The BFN domain-containing protein from Planctomycetota presents a binder with a mixed chemical problem. The site spans strands bearing aliphatic and aromatic side chains, a charged loop and the C-terminal end of the chain shown, so a partner must cover nonpolar surface while accommodating the charges and backbone groups around it. The starting design is a helical minibinder of 83 residues.

Target sequence, possibly one domain of the protein: MMIEMVLSRIVTSDKRETQLIWLKEREGERSFAILIGPCEARAIEYHIKKFPTPRPLTHDLLASVITELNCQLERIEITELKNGIYFARLIIRQDGEVVEVDSRPSDAIALALRHNSPIFCAEKVIEEAAQFP

Starting binder sequence: QKTIEEKLKELEELIEEFRKKYGDNPSEAELGKLFTSAFKRFIGFASADYQPSDNEKDPKKKKENRLLLPLMVDRIAEKFGIQ

Backbone model:
Amino acid sequence: MMIEMVLSRIVTSDKRETQLIWLKEREGERSFAILIGPCEARAIEYHIKKFPTPRPLTHDLLASVITELNCQLERIEITELKNGIYFARLIIRQDGEVVEVDSRPSDAIALALRHNSPIFCAEKVIEEAAQFP
Amino acid sequence: QKTIEEKLKELEELIEEFRKKYGDNPSEAELGKLFTSAFKRFIGFASADYQPSDNEKDPKKKKENRLLLPLMVDRIAEKFGIQ
């Protein structure tokens, strides 16, 4: 039902605000693209490319808040594709309890990369997102 | 072996097939389907480790993918007015 995914590609361009990422099954061949905004794309790209910044980016700050509150980002899950919108959630462990936080997939991925947390996607989402010849 | 120009011509055919199915104003999720199909057809899977190495073993294919992927994205984005 939940399938582990990895970030396969990010493509950015100064020509437009909308950027692209691809997710691929860790142990399979299915993949799909998600269109994401410029801020989340920057957060993903800067982390991957190890670009230094003089002050933390928003997603650096969010990742630090999780750590400084003694929580663990256990995983993220992309759970639904509904009316053309992707839904995700952060699965955060706090004192042995699970807290679920609603998120866009782009933000969830930016945080997962920083925490080295696994990315999961519901199989129904993979199937719907990949439907085109 | 196909040139980048020939692959971009095939991309135009895929775009027209997509337009026939989803029209001229597709949603972002529908556009994601087009990008997914184009990636699979023209780039293919390498191992998904984006950092710090590209898992494509063939140096010529690796260079070609680095050039083709942005061109493919630009062509689709321009066709559908993606801002």

All structures and binding effects described here are model predictions, and experiments might show otherwise. Mutations are made in the binder, and each mutant is compared with the reference, the best design up to that point, which is initially the starting design.

## Mutant 1: I43A

Carrying I43A, the binder is predicted to bind less well than the reference. Ile43, in helix 2, only grazes target Arg9, and alanine makes no lasting contact. Elsewhere, binder Phe39, Phe45 and Tyr50 lose contact with target Arg9, Ser31 and Ile10, respectively. The isoleucine may therefore support its aromatic neighbours, and it is retained.

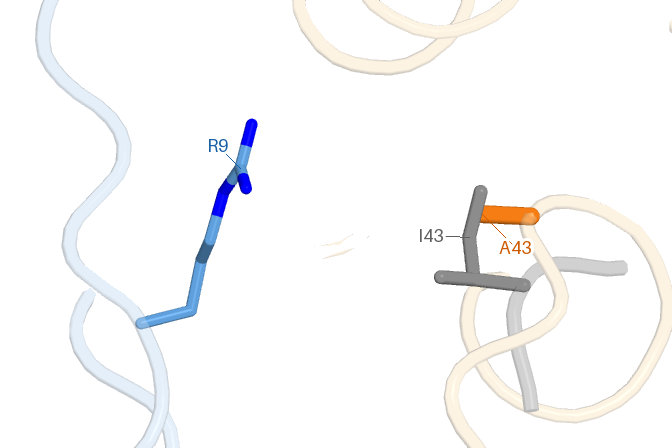
I43A beside target Arg9, with the old side chain in gray, the new one in orange and target residues in blue. Throughout, dashed lines are the polar contacts of just the one model drawn; a bond that most other predictions lack is treated as absent in the text.

## Mutant 2: D74N

Relative to the reference, D74N weakens the modelled association with the target. Asp74, in helix 3, forms salt bridges with target Lys15 and Arg16, whereas asparagine offers only a hydrogen bond to Arg16. Since the two side chains are similar in size, the loss of charge beside this basic loop is the likely cause. Asp74 stays.

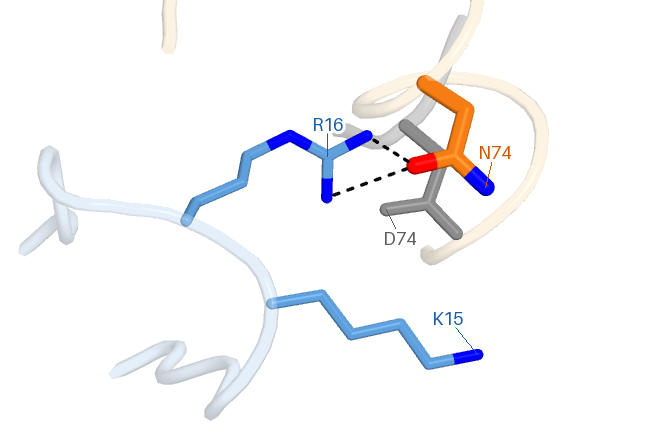
D74N with target Lys15 and Arg16.

## Mutant 3: K33A

The K33A substitution reduces predicted affinity and is discarded. Lys33, in helix 2, lightly touches target Glu128, Ala129, Gln131 and Phe132, of which alanine reaches only Phe132. New contacts from binder Ala29 to target Leu81 and from binder Leu34 to target Phe132 do not compensate, suggesting that a longer side chain is useful here.

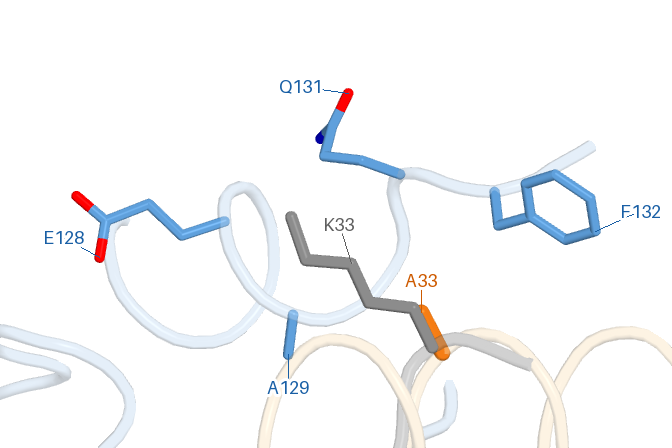
K33A with target Glu128, Ala129, Gln131 and Phe132.

## Mutant 4: K40R

The K40R mutant shows improved computed binding. Lys40, in helix 2, makes only marginal contact with target Ser31, while arginine hydrogen-bonds to the backbone of target Phe132. The reach and additional donors of its guanidinium group plausibly help secure the target's C-terminal segment. This mutant becomes the reference.

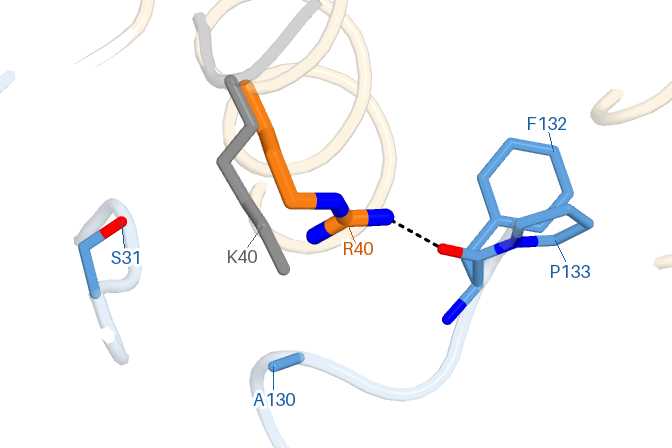
K40R with target Ser31, Ala130, Phe132 and Pro133.

## Mutant 5: F45Y

With F45Y, the binder is severely impaired in predicted binding. Phe45, in a loop, rests against target Lys24 and Ser31, but tyrosine holds no stable contact. The hydrogen bonds from binder Ser37 and Arg40 to the target's C-terminal backbone also disappear. The added hydroxyl may be hard to accommodate, through either its bulk or its need for a polar partner. Phe45 is kept.

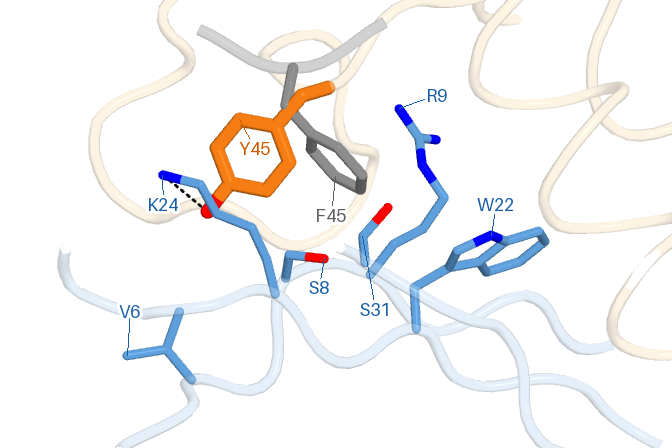
F45Y with target Val6, Ser8, Arg9, Trp22, Lys24 and Ser31.

## Mutant 6: G32I

Compared with the reference, G32I is predicted to weaken the association greatly. Gly32, in helix 2, lies against target Ala33 and Leu35 with minimal contact. The mutant docks differently, with Ile32 meeting target Ser64 and Glu68. The original arrangement probably leaves no room for a branched side chain, and glycine remains.

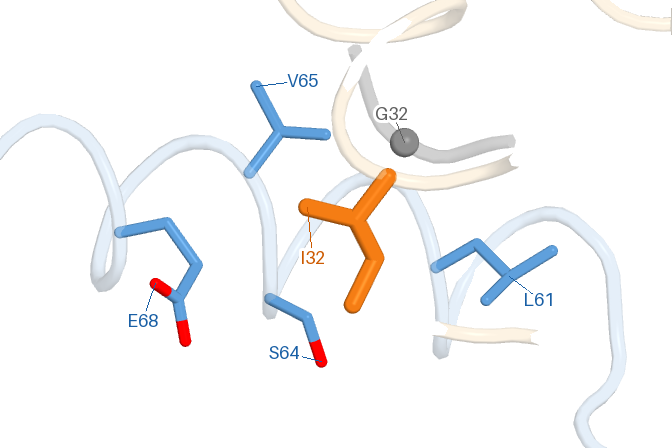
G32I with target Leu61, Ser64, Val65 and Glu68, the old binder superposed on the new pose.

## Mutant 7: A29I

The A29I substitution lowers the expected affinity. Ala29, in helix 2, contacts target Gly84, and isoleucine extends this to Leu81 and Tyr86. However, contacts shift elsewhere: binder Arg40 loses its hydrogen bond to target Phe132, and binder Tyr50 leaves target Ser8. The extra local packing may come at the expense of the wider fit, and the mutation is not kept.

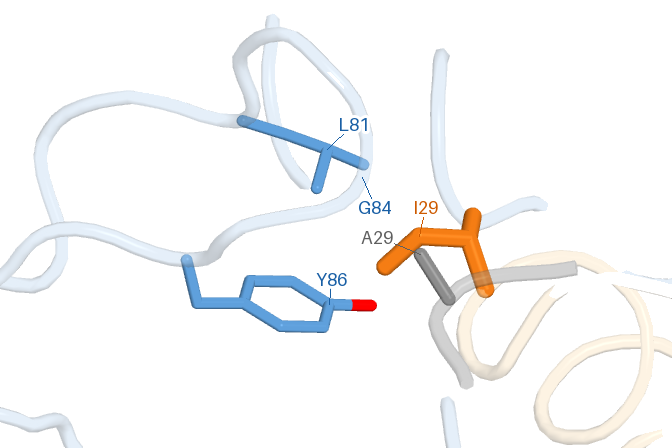
A29I with target Leu81, Gly84 and Tyr86.

## Mutant 8: F39Y

The F39Y mutant shows essentially unchanged binding in the model. Either ring at this helix 2 position lies against target Arg9 and Trp22, and the mutant adds a hydrogen bond between binder Ser47 and target Arg9. Unlike position 45, this site appears to accept a hydroxyl, but without clear benefit, so the reference keeps Phe39.

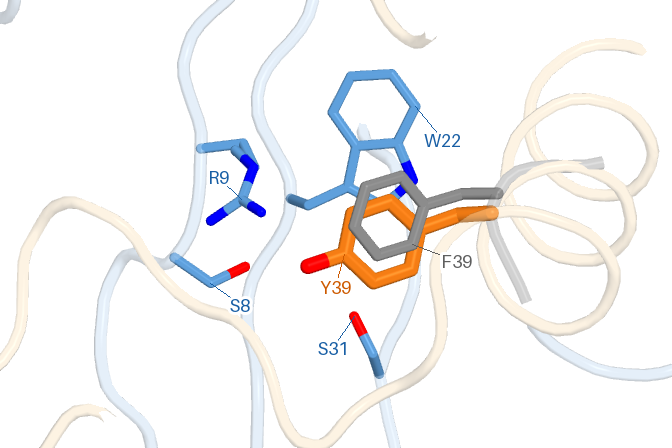
F39Y with target Ser8, Arg9, Trp22 and Ser31.

## Mutant 9: L34F

Carrying L34F, the binder is expected to bind far less well. Leu34, in helix 2, only brushes target Phe132, and the mutant cannot be placed reliably on the target. A larger ring might disturb packing among the binder's helices, but there are no dependable contacts to test that explanation. Leucine is retained.

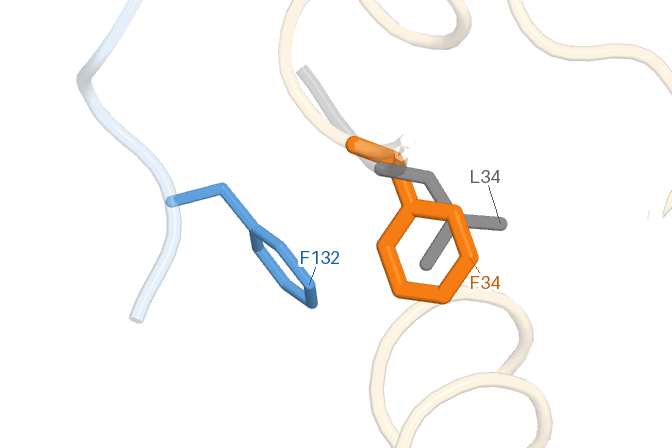
L34F with target Phe132, the mutant superposed on the earlier design's pose.

## Mutant 10: S47G and Q83N

Relative to the reference, S47G and Q83N together greatly weaken the computed association, and neither is adopted. Ser47, in a loop, has no persistent target contact, while the terminal Gln83 hydrogen-bonds through its backbone to target Glu17 and Thr18. The mutant has no reliably defined binding mode, so the loss cannot be assigned to either mutation.

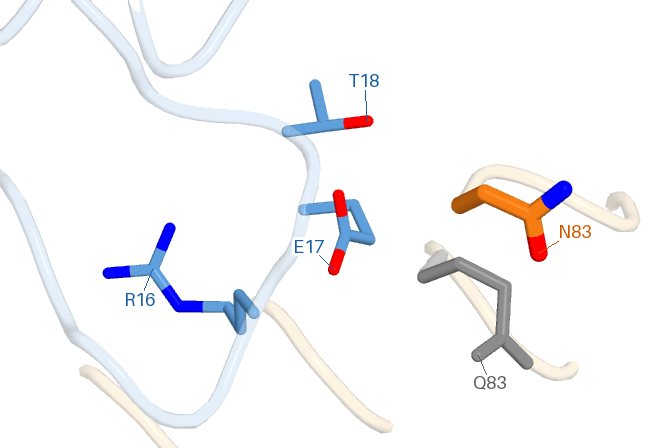
Q83N with target Arg16, Glu17 and Thr18.

## Mutant 11: N55L

The N55L substitution reduces modelled affinity. Asn55, a loop residue, does not steadily engage the target, whereas leucine lies against target Lys24. This added contact does not explain the result, although leucine may be less suited to the loop's conformation or solvent exposure. Asn55 stays.

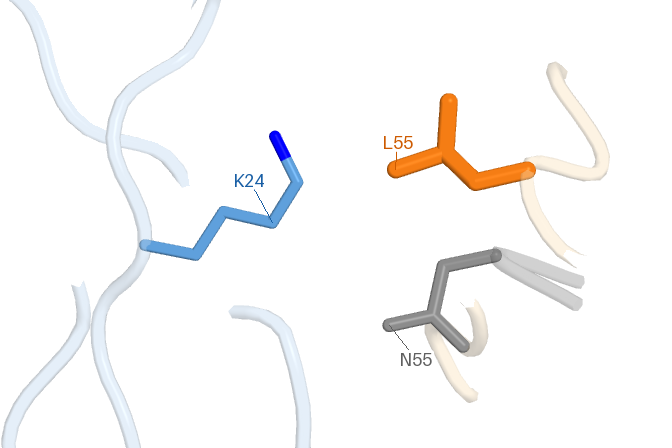
N55L with target Lys24, the old binder superposed on the new pose.

## Mutant 12: V73N

The V73N mutant shows sharply reduced predicted binding and is set aside. Val73, in helix 3, covers target Val11 and Leu20, while asparagine merely skims target Ser13, Arg16 and Thr18. Binder Arg40, Tyr50 and Gln83 also lose interactions. A polar amide is probably a poor match for this hydrophobic patch, where burial would cost it hydrogen bonds to water.

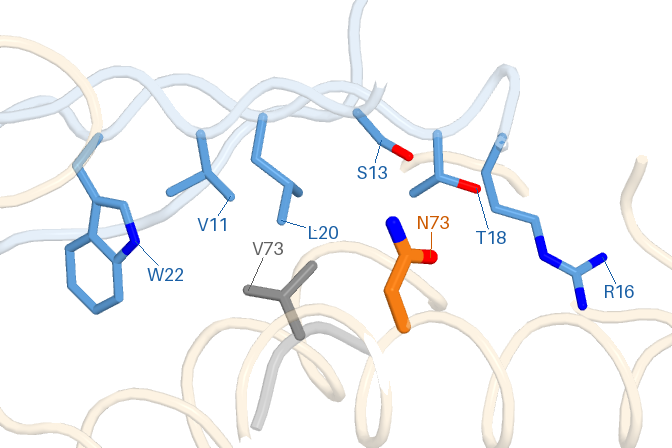
V73N with target Val11, Ser13, Arg16, Thr18, Leu20 and Trp22.

## Mutant 13: L31Y and S37G

Carrying L31Y and S37G, both in helix 2, the binder is strongly impaired in computed binding. Tyr31 preserves leucine's contact with target Leu35. Ser37 sits against target Phe132 and hydrogen-bonds to the backbone of Pro133, whereas glycine scarcely reaches either. Glycine may destabilize the helix and tyrosine may crowd its surroundings, but their effects cannot be separated. Neither is carried forward.

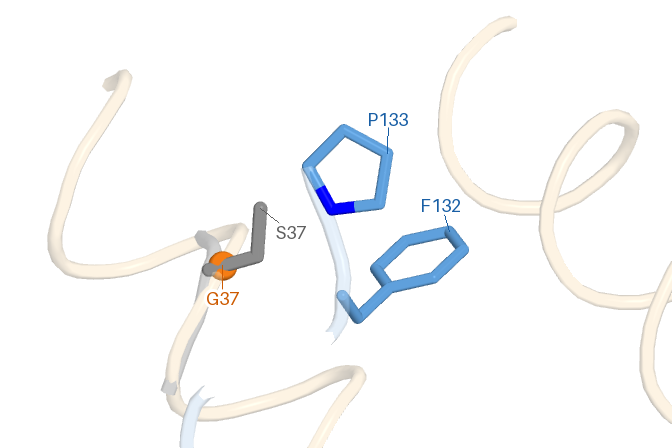
S37G with target Phe132 and Pro133.

## Mutant 14: K33M and S37A

Relative to the reference, K33M and S37A strengthen the predicted association. In helix 2, Lys33 contacts target Gln131, while methionine settles against target Ala129. Ala37 keeps serine's contact with target Phe132 but gives up the hydrogen bond to Pro133. Both new residues are nonpolar and favor helices, which may suit this surface, although neither can be credited alone. The pair joins K40R in the new reference.

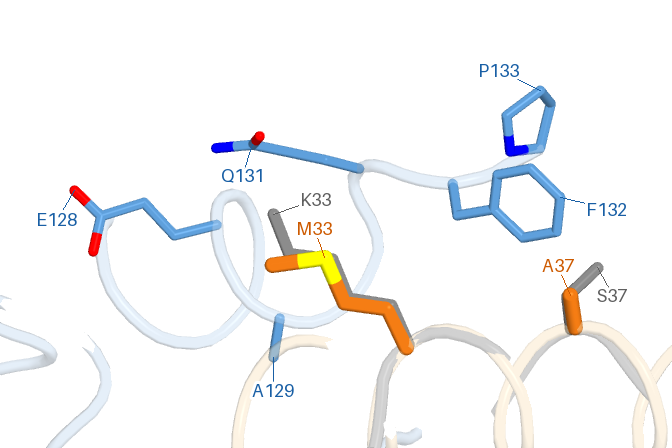
K33M and S37A with target Glu128, Ala129, Gln131, Phe132 and Pro133.

## Mutant 15: F45I

The F45I substitution is about neutral with respect to predicted affinity. In the current reference, the loop residue Phe45 contacts target Lys24, and isoleucine reaches both Lys24 and Ser31. Together with F45Y, this suggests that nonpolar character matters more here than aromaticity. The reference is unchanged.

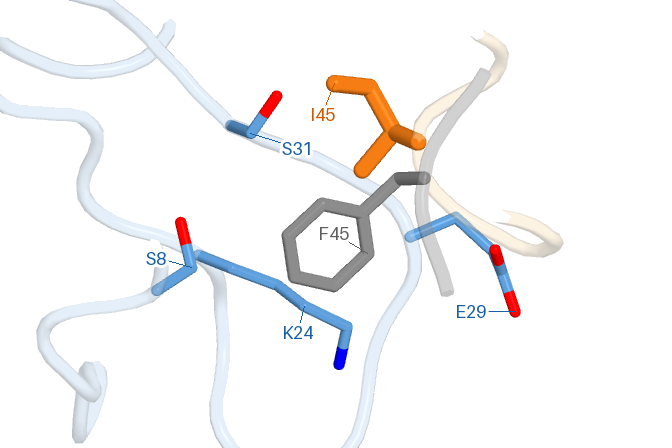
F45I with target Ser8, Lys24, Glu29 and Ser31.

## Mutant 16: G32Y

The G32Y mutant shows greatly reduced binding in the model and is rejected. Glycine lets helix 2 pass close to target Ala33 and Leu35, whereas tyrosine yields no trustworthy placement of the binder. As with isoleucine, lack of space is the likely reason.

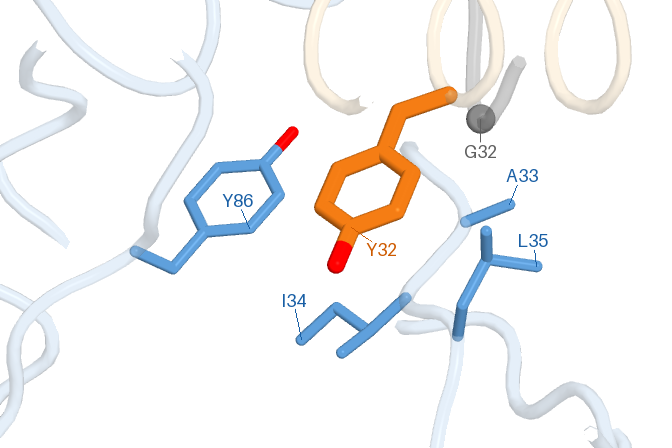
G32Y with target Ala33, Ile34, Leu35 and Tyr86.

## Mutant 17: Q51P

With Q51P, the binder is predicted to bind about as well as the reference. Gln51, in a loop, grazes target Ser8, and proline is similarly peripheral beside target Leu7. Binder Glu17 gains a contact with target Phe132 without evident advantage. The loop seems to tolerate proline's restricted backbone, but Gln51 is kept.

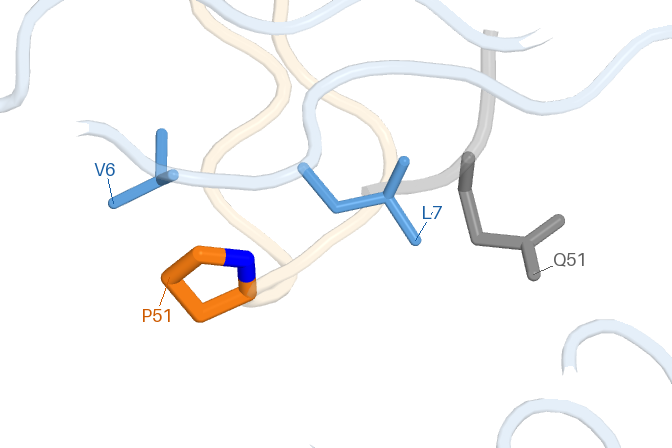
Q51P with target Val6 and Leu7, the old binder superposed on the new pose.

## Mutant 18: S47G and Q83N

Applied to the current reference, S47G and Q83N again greatly weaken the modelled association and are not retained. Loop position 47 trades a faint contact with target Lys24 for one with Arg9. Asn83 preserves the backbone hydrogen bonds to target Glu17 and Thr18, while binder Ala77 loses contact with target Arg16. These modest changes do not explain so large an effect. Glycine may loosen the loop, but neither mutation is tested alone.

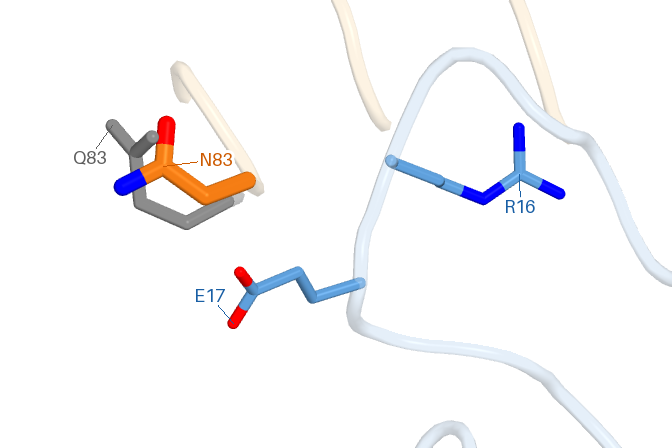
Q83N with target Arg16 and Glu17.

## The resulting design and the preferences of the site

The best design is mutant 14, which carries K33M, S37A and K40R. It is predicted to bind better than the starting design, and its interface is modelled with confidence.

Final binder sequence: QKTIEEKLKELEELIEEFRKKYGDNPSEAELGMLFTAAFRRFIGFASADYQPSDNEKDPKKKKENRLLLPLMVDRIAEKFGIQ

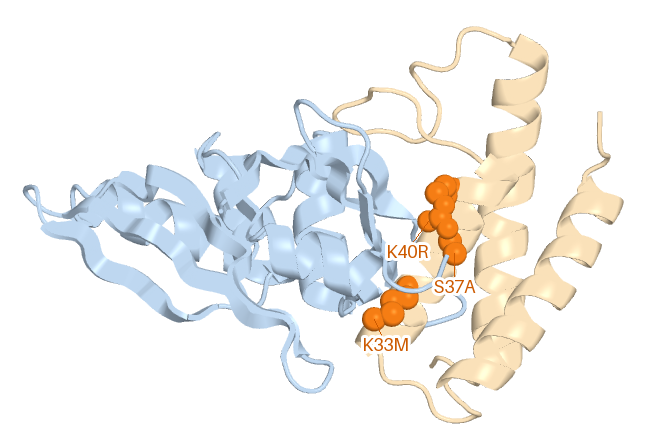
The final complex, with the target in pale blue, the binder in pale orange and the side chains changed by K33M, S37A and K40R as orange spheres.

The predictions favor nonpolar coverage of the target's strands. Binder Leu31, Phe35, Phe39, Leu69 and Val73 cover target Arg9, Val11, Leu20, Trp22 and Leu35, while binder Leu14, Phe18, Tyr22 and Ala37 gather around target Phe132. Polar anchoring comes from binder Asp74, paired with target Lys15 and Arg16, and from the hydrogen bonds of binder Thr36 and Gln83 to the target backbone. Several of these roles rest on modelled contacts alone, without a mutant to test them.

Near the target's C-terminus, the favored binder has Met33 and Ala37 together, along with Arg40, although in the final model it is binder Arg41 that hydrogen-bonds to this segment, at Pro133. Binder position 39 accepts phenylalanine or tyrosine, and position 45 phenylalanine or isoleucine. Positions 29 and 32 fare best as alanine and glycine, position 73 as a hydrophobic residue and position 74 as an acidic one. The predictions disfavor added bulk at 29, 32 or 34, truncation to alanine at 33 or 43, tyrosine at 45, leucine at 55, and the pairs L31Y with S37G and S47G with Q83N.